Fitting an antibody to a DUF4268 domain

How does a binder grip a surface where charged and greasy side chains lie side by side? This site on a DUF4268 domain-containing protein from Flavobacteriales mixes arginines, lysines and carboxylates with hydrophobic groups, spread over strands and loops. Covering the greasy parts risks stripping water from a charge without offering it a partner.

The target sequence: MWLEEFKDWIIVNYPILKEDIRQSPREIAKQSIVIDFENDFEIKRFTVWDDFSCVYESIIIETEKINVLKRQEFKSIEELKVIFDYFYNN

The starting binder, an antibody Fv: VH: QVQLQETGGGLVQPGGSMKISCVTSGFDPDVDYTSWVRQSPGKGLEWVAEIRLILGRPTTYYAPSVKGRFTVSRDDSQNMVYLQMNNLRAEDTGIYYCAQYPPGLIAAAYWGQGTTVTVSS VL: DIVLTQTPLTLPVSPGQRATISCRASQSVENLGENILNWYQQKPGQPPKLLVHAGSNLASGVPARFSGSGSGTDFTLTIHPVEPEDFATYYCQQSRELPFTFGGGTKLEIK

Co-folded model of the target and the binder:
């Protein structure tokens, strides 16, 4: 439920990402959402699971070097929103 | 349950070419990141190449030891990942595994059984 | 490239004892406080099996007798107590930067 609420929040607040949100098949017990985006410099991915964990990652396109790779746990959807906002804008 | 299977290994002469395959069915959306990892008695485990599907497009990465000689590709209609190996050398001999990452997991959680490539006269 | 050095190369232990396997990286594998260092187990004739990801997180289905620790450049896999099915080769692996690299392996042997 809260994973769907997070997806809806992304669509409202970051509508450009709407077509780049992928969700795990419902047959999989551990549900996840993956959000891809890029700029001219790096390719970025945000992954969140229904166990209250996320990973965010980016690779510099020119060098193929990992710029960001972080695993983080959170306690609420509001915490998750803050984590995503920071990653998207930085 | 995720099932990976490699095929196409065998004997090839130095300077020759070979294409090996990985069936990735039973695994979606987790086919985004697929790596080829090889293993030999003298060198142990070595990451070779990776293909990622990001924003609907494939992006490829290669170890320095194979860059320019190997090409990784995918055919999503057949749930296949391929490794085209050209200008093969004796040091390319080994067991080739395909391995996959769950989304956002930074480690390979799923491995096939491997296919053996032997580069020898 | 980040070079991973495992010690010892061979570790004889008896079932019930503690096994400690070291992995040292030539440069830090940390990104934003996350240690991007994984551990795999491999038995003869089988592919590697993921045990620990990101320094200390046990993979699904891995018994609690396995633990990963360390940070930056120095990492440890601990098995306590060692069970008969744990005799295998163990590899560390970094995913901090391309090319990803593996340690040379540590063979855990019955004493």
């Amino acid at each position: 439920m809260w994973l769907e609420e997070f997806k809806d929040w992304i669509i409202v607040n970051y509508p450009i990402l709407k077509e780049d949100i992928r969700q795990s098949p419902r047959e999989i017990a551990k549900q996840s959402i993956v959000i891809d985006f890029e700029n001219d410099f790096e390719i970025k991915r945000f992954t969140v699971w229904d166990d209250f964990s996320c990973v965010y990652e980016s690779i510099i396109i020119e060098t193929e070097k990992i710029n960001v790779l972080k695993r983080q746990e959170f306690k609420s959807i509001e915490e998750l929103k803050v984590i995503f906002d920071y990653f998207y804008n930085n | 349950q995720v099932q990976l299977q490699e095929t196409g290994g065998g004997l090839v002469q130095p300077g020759g070419s070979m294409k090996i395959s990985c069936v990735t069915s039973g695994f979606d959306p987790d086919v985004d990141y697929t790596s080829w990892v090889r293993q030999s008695p003298g060198k142990g485990l070595e990451w070779v190449a990776e293909i990622r599907l990001i924003l609907g497009r494939p992006t490829t990465y290669y170890a320095p030891s194979v860059k320019g000689r190997f090409t990784v590709s995918r055919d999503d209609s057949q749930n296949m990942v391929y490794l085209q190996m050209n200008n093969l050398r004796a040091e390319d001999t080994g067991i080739y595994y395909c391995a996959q990452y769950p989304p956002g997991l930074i480690a390979a959680a799923y491995w096939g059984q491997g296919t053996t490539v032997t580069v020898s006269s | 490239d980040i070079v991973l050095t495992q010690t010892p190369l061979t570790l004889p232990v008896s079932p019930g004892q503690r096994a400690t396997i070291s992995c040292r990286a030539s440069q830090s594998v940390e990104n934003l406080g996350e240690n991007i260092l994984n551990w795999y187990q491999q038995k003869p004739g089988q592919p590697p099996k993921l045990l620990v990801h990101a320094g200390s997180n046990l993979a699904s289905g891995v018994p609690a007798r396995f633990s990963g620790s360390g940070s930056g450049t120095d990492f440890t896999l601990t098995i306590h107590p060692v069970e008969p099915e744990d005799f295998a080769t163990y590899y560390c692996q970094q995913s901090r930067e391309l090319p990803f690299t593996f340690g040379g392996g540590t063979k855990l042997e019955i004493k």

Residues are numbered sequentially along each chain, with no antibody numbering scheme. Every structure and binding effect described here is a computed prediction, not a measurement. Each mutant is built on, and compared with, the best design so far.

Does heavy-chain D32E/L53A improve binding to the target?

Prediction: No, it is roughly neutral. In CDR-H1, D32 forms salt bridges with target R22 and R45, which the longer glutamate fails to keep. In CDR-H2, alanine preserves the hydrogen bond to target R45, which uses the binder's backbone. New contacts from heavy-chain D30 to target R45 and heavy-chain P103 to target W49 may offset the loss. Neither swap is kept.

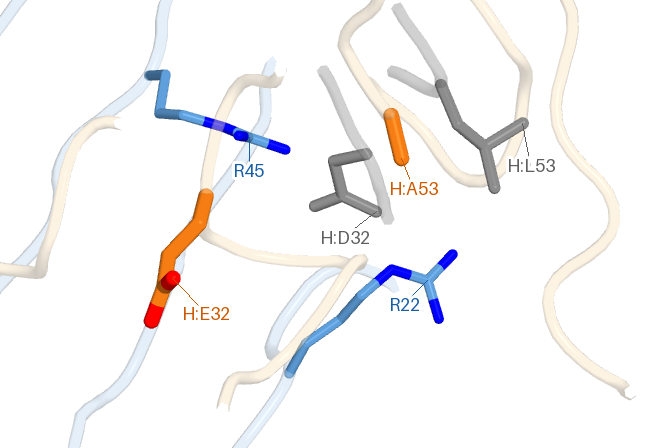
Heavy-chain D32E/L53A beside target R22 and R45, with old side chains gray, new ones orange and target residues blue. In every panel, a dashed line is a polar contact in that particular model; the description keeps to bonds found in a majority of the models.

Does heavy-chain L55F/light-chain I36N weaken the interaction?

Prediction: No, the interaction tightens. In CDR-H2, phenylalanine lies against the same target residues as leucine, D20, D36, F37 and E38, and retains the backbone hydrogen bond to D36. Its broad ring may cover this patch better. In CDR-L1, asparagine gives up most of isoleucine's contact with target L69. Elsewhere, heavy-chain D30 gains a backbone hydrogen bond to target R45, while heavy-chain R57 loses its salt bridge to target E38. The credit cannot be divided, and both swaps carry forward.

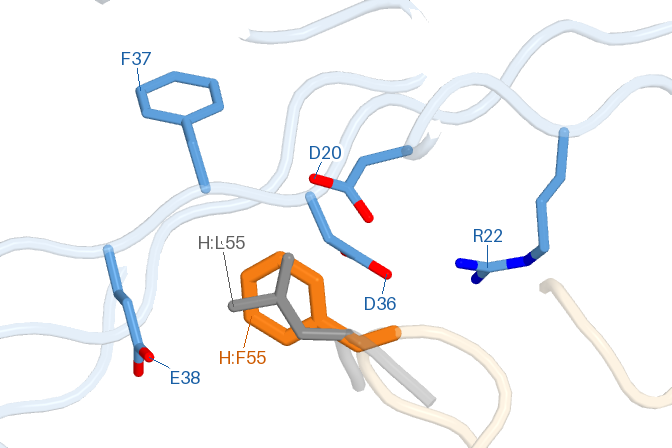
Heavy-chain L55F with target D20, R22, D36, F37 and E38.

In which direction does heavy-chain L53I push binding?

Prediction: Nowhere; it stays put. The backbone still hydrogen-bonds to target R45 and now reaches R22 as well. Alanine, leucine and isoleucine all support the R45 bond, suggesting that the main chain matters most here. Leucine stays.

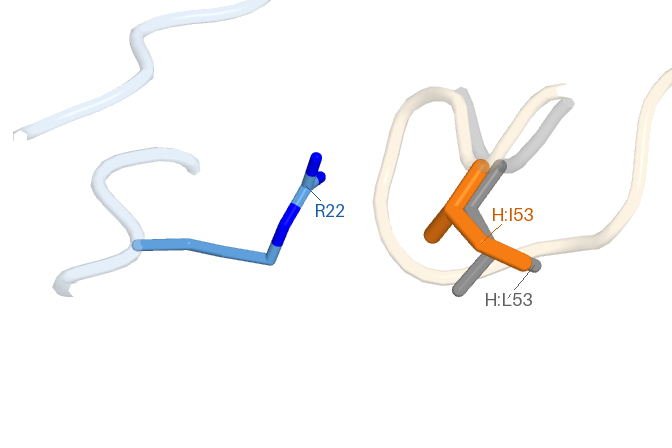
Heavy-chain L53I near target R22.

Would light-chain N31S/N36L bind better or worse than the best design so far?

Prediction: Neither; about the same. In CDR-L1, N31 hydrogen-bonds to the backbone of target N67 and touches V68. Serine trades these for a bond to the backbone of target L69, while the new leucine rests against L69. Gains and losses may cancel, and the pair is dropped.

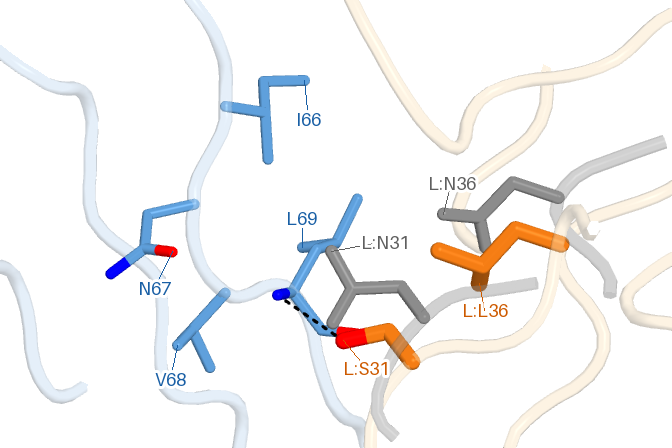
Light-chain N31S/N36L along target I66, N67, V68 and L69.

Does heavy-chain Y33F strengthen the binder's hold?

Prediction: No, binding gets weaker. This CDR-H1 tyrosine hydrogen-bonds to target R45 and E57 and leans against E57. Phenylalanine lacks only the hydroxyl, yet keeps no lasting contact. The hydroxyl probably both satisfies these charged groups and holds the ring in place, so tyrosine stays.

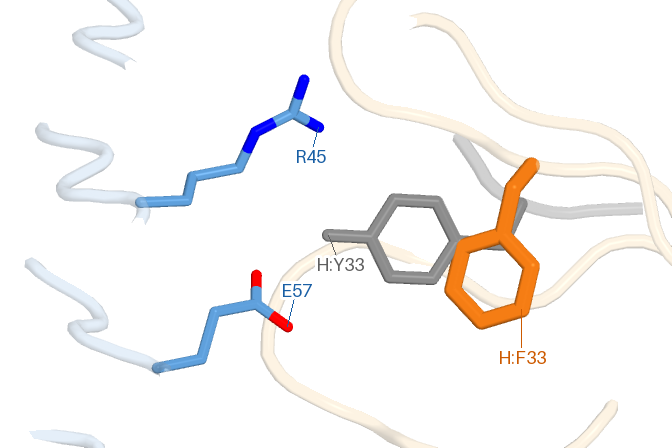
Heavy-chain Y33F with target R45 and E57.

Does heavy-chain F55L/light-chain L32F improve binding?

Prediction: No, it makes binding worse. The restored leucine loses touch with target D20. In CDR-L1, L32 lies along target K70 and bonds to it through the backbone, whereas phenylalanine does neither. The binder also moves on the target, parting light-chain N31 from target N67 and V68, and heavy-chain K67 from target E64. The larger ring may fit poorly beside the lysine, but either swap could be responsible. Both are discarded.

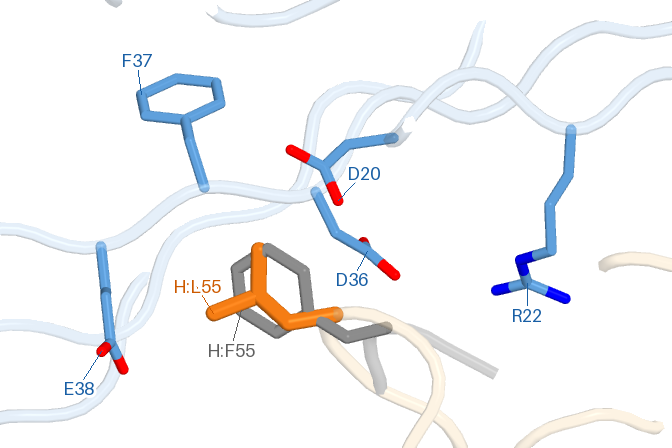
Heavy-chain F55L with target D20, R22, D36, F37 and E38.

Does heavy-chain G104Y weaken the interaction?

Prediction: No, the interaction is essentially unaffected. This CDR-H3 glycine only grazes target V55 and L69, while tyrosine reaches W49. There appears to be room for a ring, but the added contact brings no clear benefit, and glycine remains.

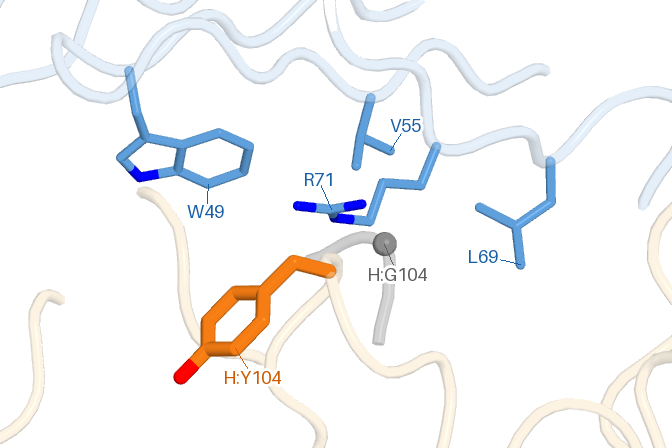
Heavy-chain G104Y among target W49, V55, L69 and R71.

In which direction does light-chain E34L push binding?

Prediction: Downward. The CDR-L1 glutamate merely brushes target K70 and R71, and leucine finds no stable partner. So small a change in contact explains little. Opposite charges attract without touching, however, so removing an acid near two basic residues plausibly costs something. The swap is rejected.

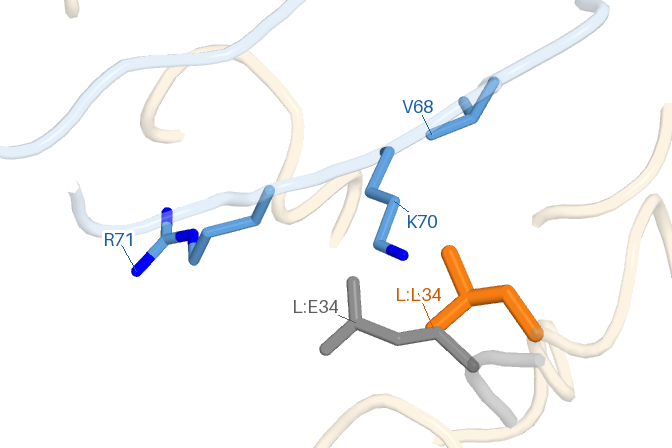
Light-chain E34L near target V68, K70 and R71.

Would heavy-chain V31A bind better or worse than the best design so far?

Prediction: Better. In CDR-H1, valine presses on target V34, whereas alanine lightly skims S32, V34, T47 and W49. Meanwhile, heavy-chain D28 gains a hydrogen bond to target S32 and contact with I28, and heavy-chain I106 meets target R71. The smaller side chain may let the loop settle against the strands. Alanine carries forward.

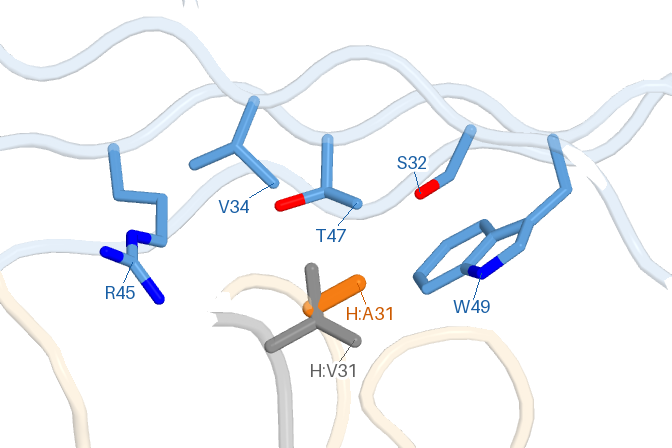
Heavy-chain V31A facing target S32, V34, R45, T47 and W49.

Does heavy-chain Y33N/light-chain R96V strengthen the binder's hold?

Prediction: No, binding gets weaker. Asparagine is polar but apparently too short to replace tyrosine: the hydrogen bonds to target R45 and E57 disappear. In CDR-L3, arginine and valine alike make only glancing contact with target I66. Light-chain L32 also shifts from target K70 to V68. The missing tyrosine is the likelier cause, given heavy-chain Y33F, and neither swap is kept.

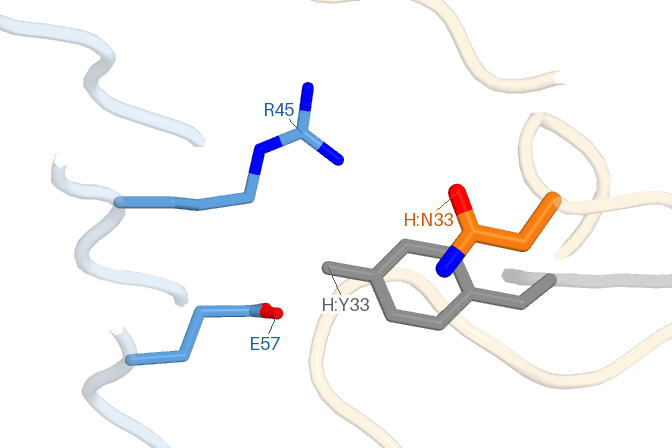
Heavy-chain Y33N with target R45 and E57.

Does light-chain E97D improve binding?

Prediction: Yes. The CDR-L3 glutamate scarcely reaches target K65 and I66, but aspartate hydrogen-bonds to the backbone of I66. One methylene shorter, it seems to place the same charge more precisely, with less flexibility to lose. It is adopted, although heavy-chain D28 loses contact with target I28.

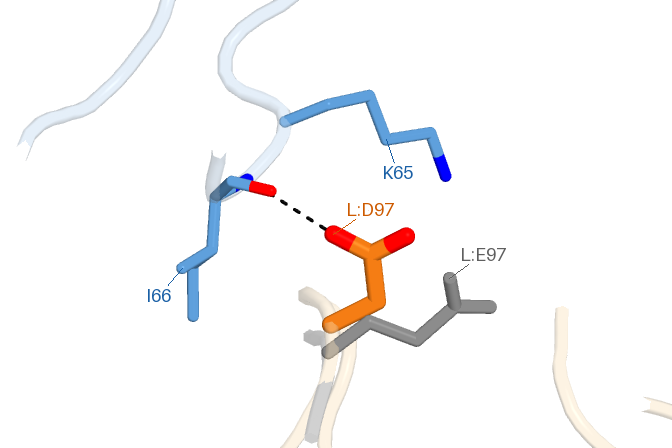
Light-chain E97D beside target K65 and I66.

Does heavy-chain G104S/light-chain E34D weaken the interaction?

Prediction: No, the interaction tightens. Serine keeps the backbone hydrogen bond that glycine by now makes to target R71, and adds contact with W49. Aspartate turns a loose approach into a salt bridge with target K70 and a hydrogen bond to the backbone of R71. Light-chain N31 also gains a bond to the backbone of target L69. A useful acid here would fit the light-chain E34L result, but neither swap is tested alone. Both carry forward.

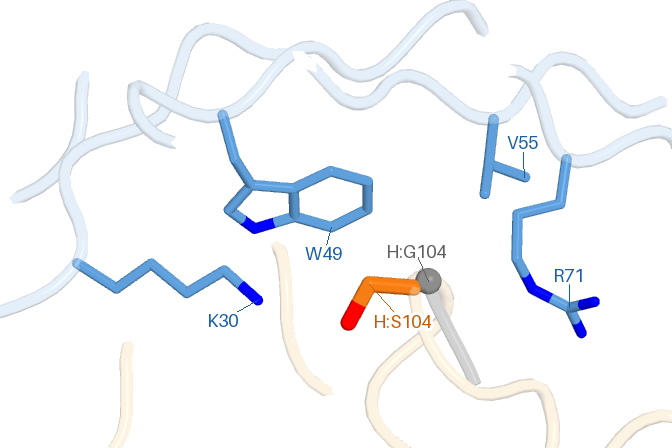
Heavy-chain G104S with target K30, W49, V55 and R71.

In which direction does heavy-chain D30T push binding?

Prediction: Nowhere in particular. The CDR-H1 aspartate rests against target R22 and makes a backbone hydrogen bond to R45. Threonine has only faint contacts in that area, while heavy-chain P29 settles onto target P25, perhaps compensating. Aspartate stays.

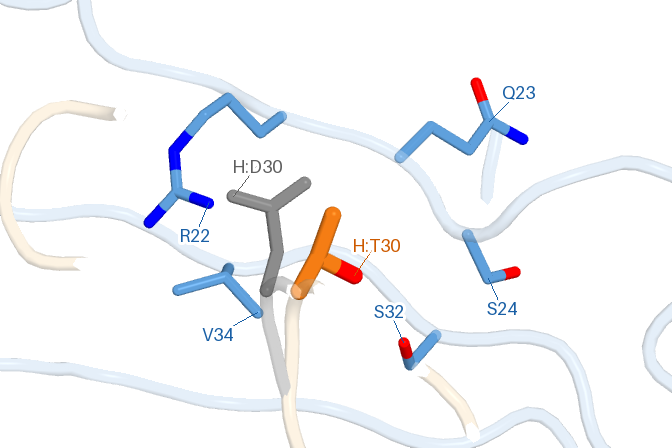
Heavy-chain D30T near target R22, Q23, S24, S32 and V34.

Would heavy-chain Y33K/light-chain R96F bind better or worse than the best design so far?

Prediction: Worse. Lysine could in principle pair with target E57, but it forms no lasting contact, and tyrosine's hydrogen bond is gone. Phenylalanine forfeits the bond that the arginine now makes to the backbone of target I66. Heavy-chain R52 also ends up near the like charge of target R45, and light-chain N31 lets go of target L69. Both swaps may contribute, and both are dropped.

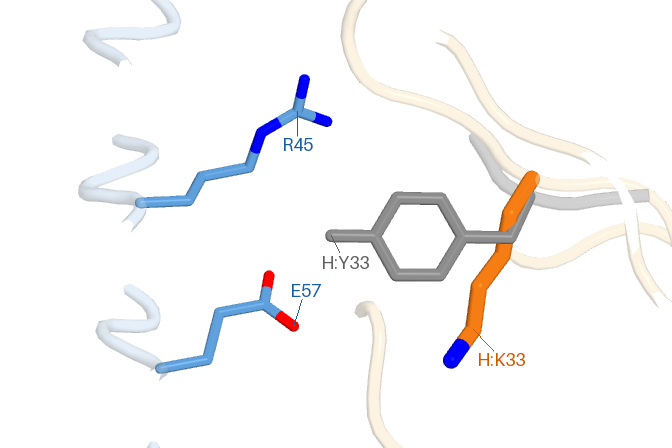
Heavy-chain Y33K with target R45 and E57.

Does light-chain N36L/F100Y strengthen the binder's hold?

Prediction: No, binding stays roughly where it was. Leucine gains hydrophobic contact with target L69, while in CDR-L3 tyrosine loses most of phenylalanine's contact with target I66. One change may offset the other, and neither is kept.

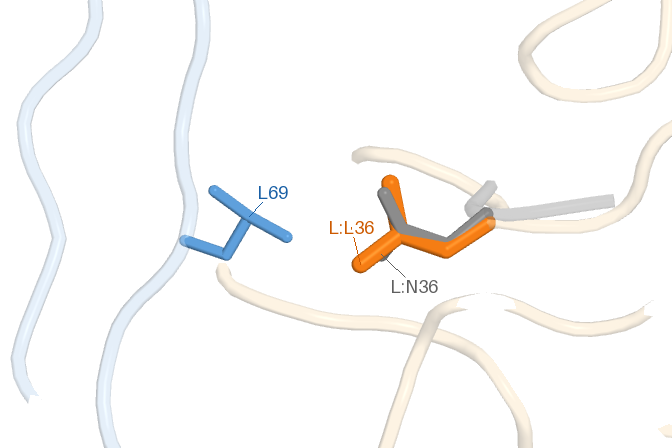
Light-chain N36L next to target L69.

Does heavy-chain I106L/light-chain N36L improve binding?

Prediction: No, it is roughly neutral. Both leucines touch target L69, as the CDR-H3 isoleucine already does. Heavy-chain S104 gains a hydrogen bond to target K30 and light-chain D97 a salt bridge to target K65, but light-chain L98 loses its backbone bond to K65. No mutant containing light-chain N36L comes out ahead, suggesting that extra cover on target L69 is worth little. The pair is left out.

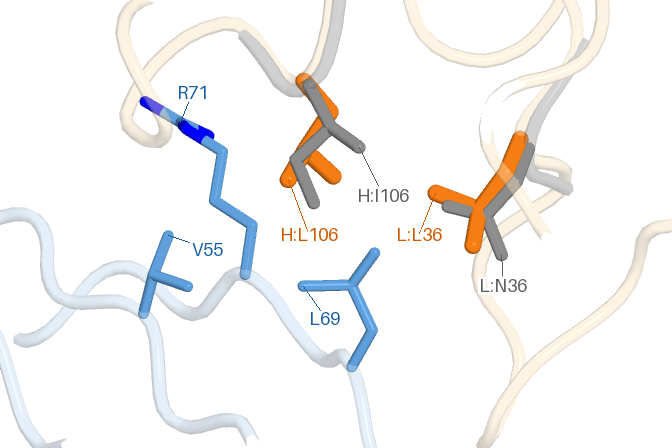
Heavy-chain I106L/light-chain N36L around target V55, L69 and R71.

The best design overall carries heavy-chain V31A/L55F/G104S and light-chain E34D/I36N/E97D. It is predicted to bind far better than the starting antibody, and its interface is modelled with confidence.

Its sequence: VH: QVQLQETGGGLVQPGGSMKISCVTSGFDPDADYTSWVRQSPGKGLEWVAEIRLIFGRPTTYYAPSVKGRFTVSRDDSQNMVYLQMNNLRAEDTGIYYCAQYPPSLIAAAYWGQGTTVTVSS VL: DIVLTQTPLTLPVSPGQRATISCRASQSVENLGDNNLNWYQQKPGQPPKLLVHAGSNLASGVPARFSGSGSGTDFTLTIHPVEPEDFATYYCQQSRDLPFTFGGGTKLEIK

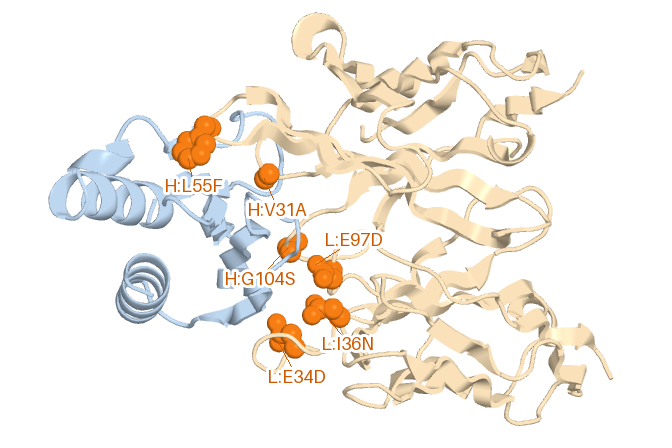
The final complex, with the target pale blue, the binder pale orange and side chains that differ from the start as orange spheres.

What does this target want from a binder? On the heavy chain, the predictions favor Y33, with its hydroxyl reaching target E57, and a small residue at position 31, facing the strands. They are compatible with a broad F55 over target D36 to E38, a small S104 beside target W49 and an aliphatic residue at position 106 against target L69, though the benefits of F55 and S104 appear only alongside other swaps. Heavy-chain position 53 contributes mainly its backbone.

On the light chain, the predictions favor polar partners for the target's backbone from K65 to R71. Short acids suit this stretch: D97 bonds to target I66, and D34, seen only in a paired swap, engages target K70 and R71. Light-chain N31 and R96 add hydrogen bonds, while L32 and F100 provide nonpolar cover for target K70 and I66, respectively.

The predictions argue against replacing heavy-chain Y33 or putting a greasy residue at light-chain position 34, and less directly against a bulky ring at light-chain position 32. Added hydrophobic contact with target W49 or L69 shows no clear computed benefit in itself; well-placed polar groups appear to matter more.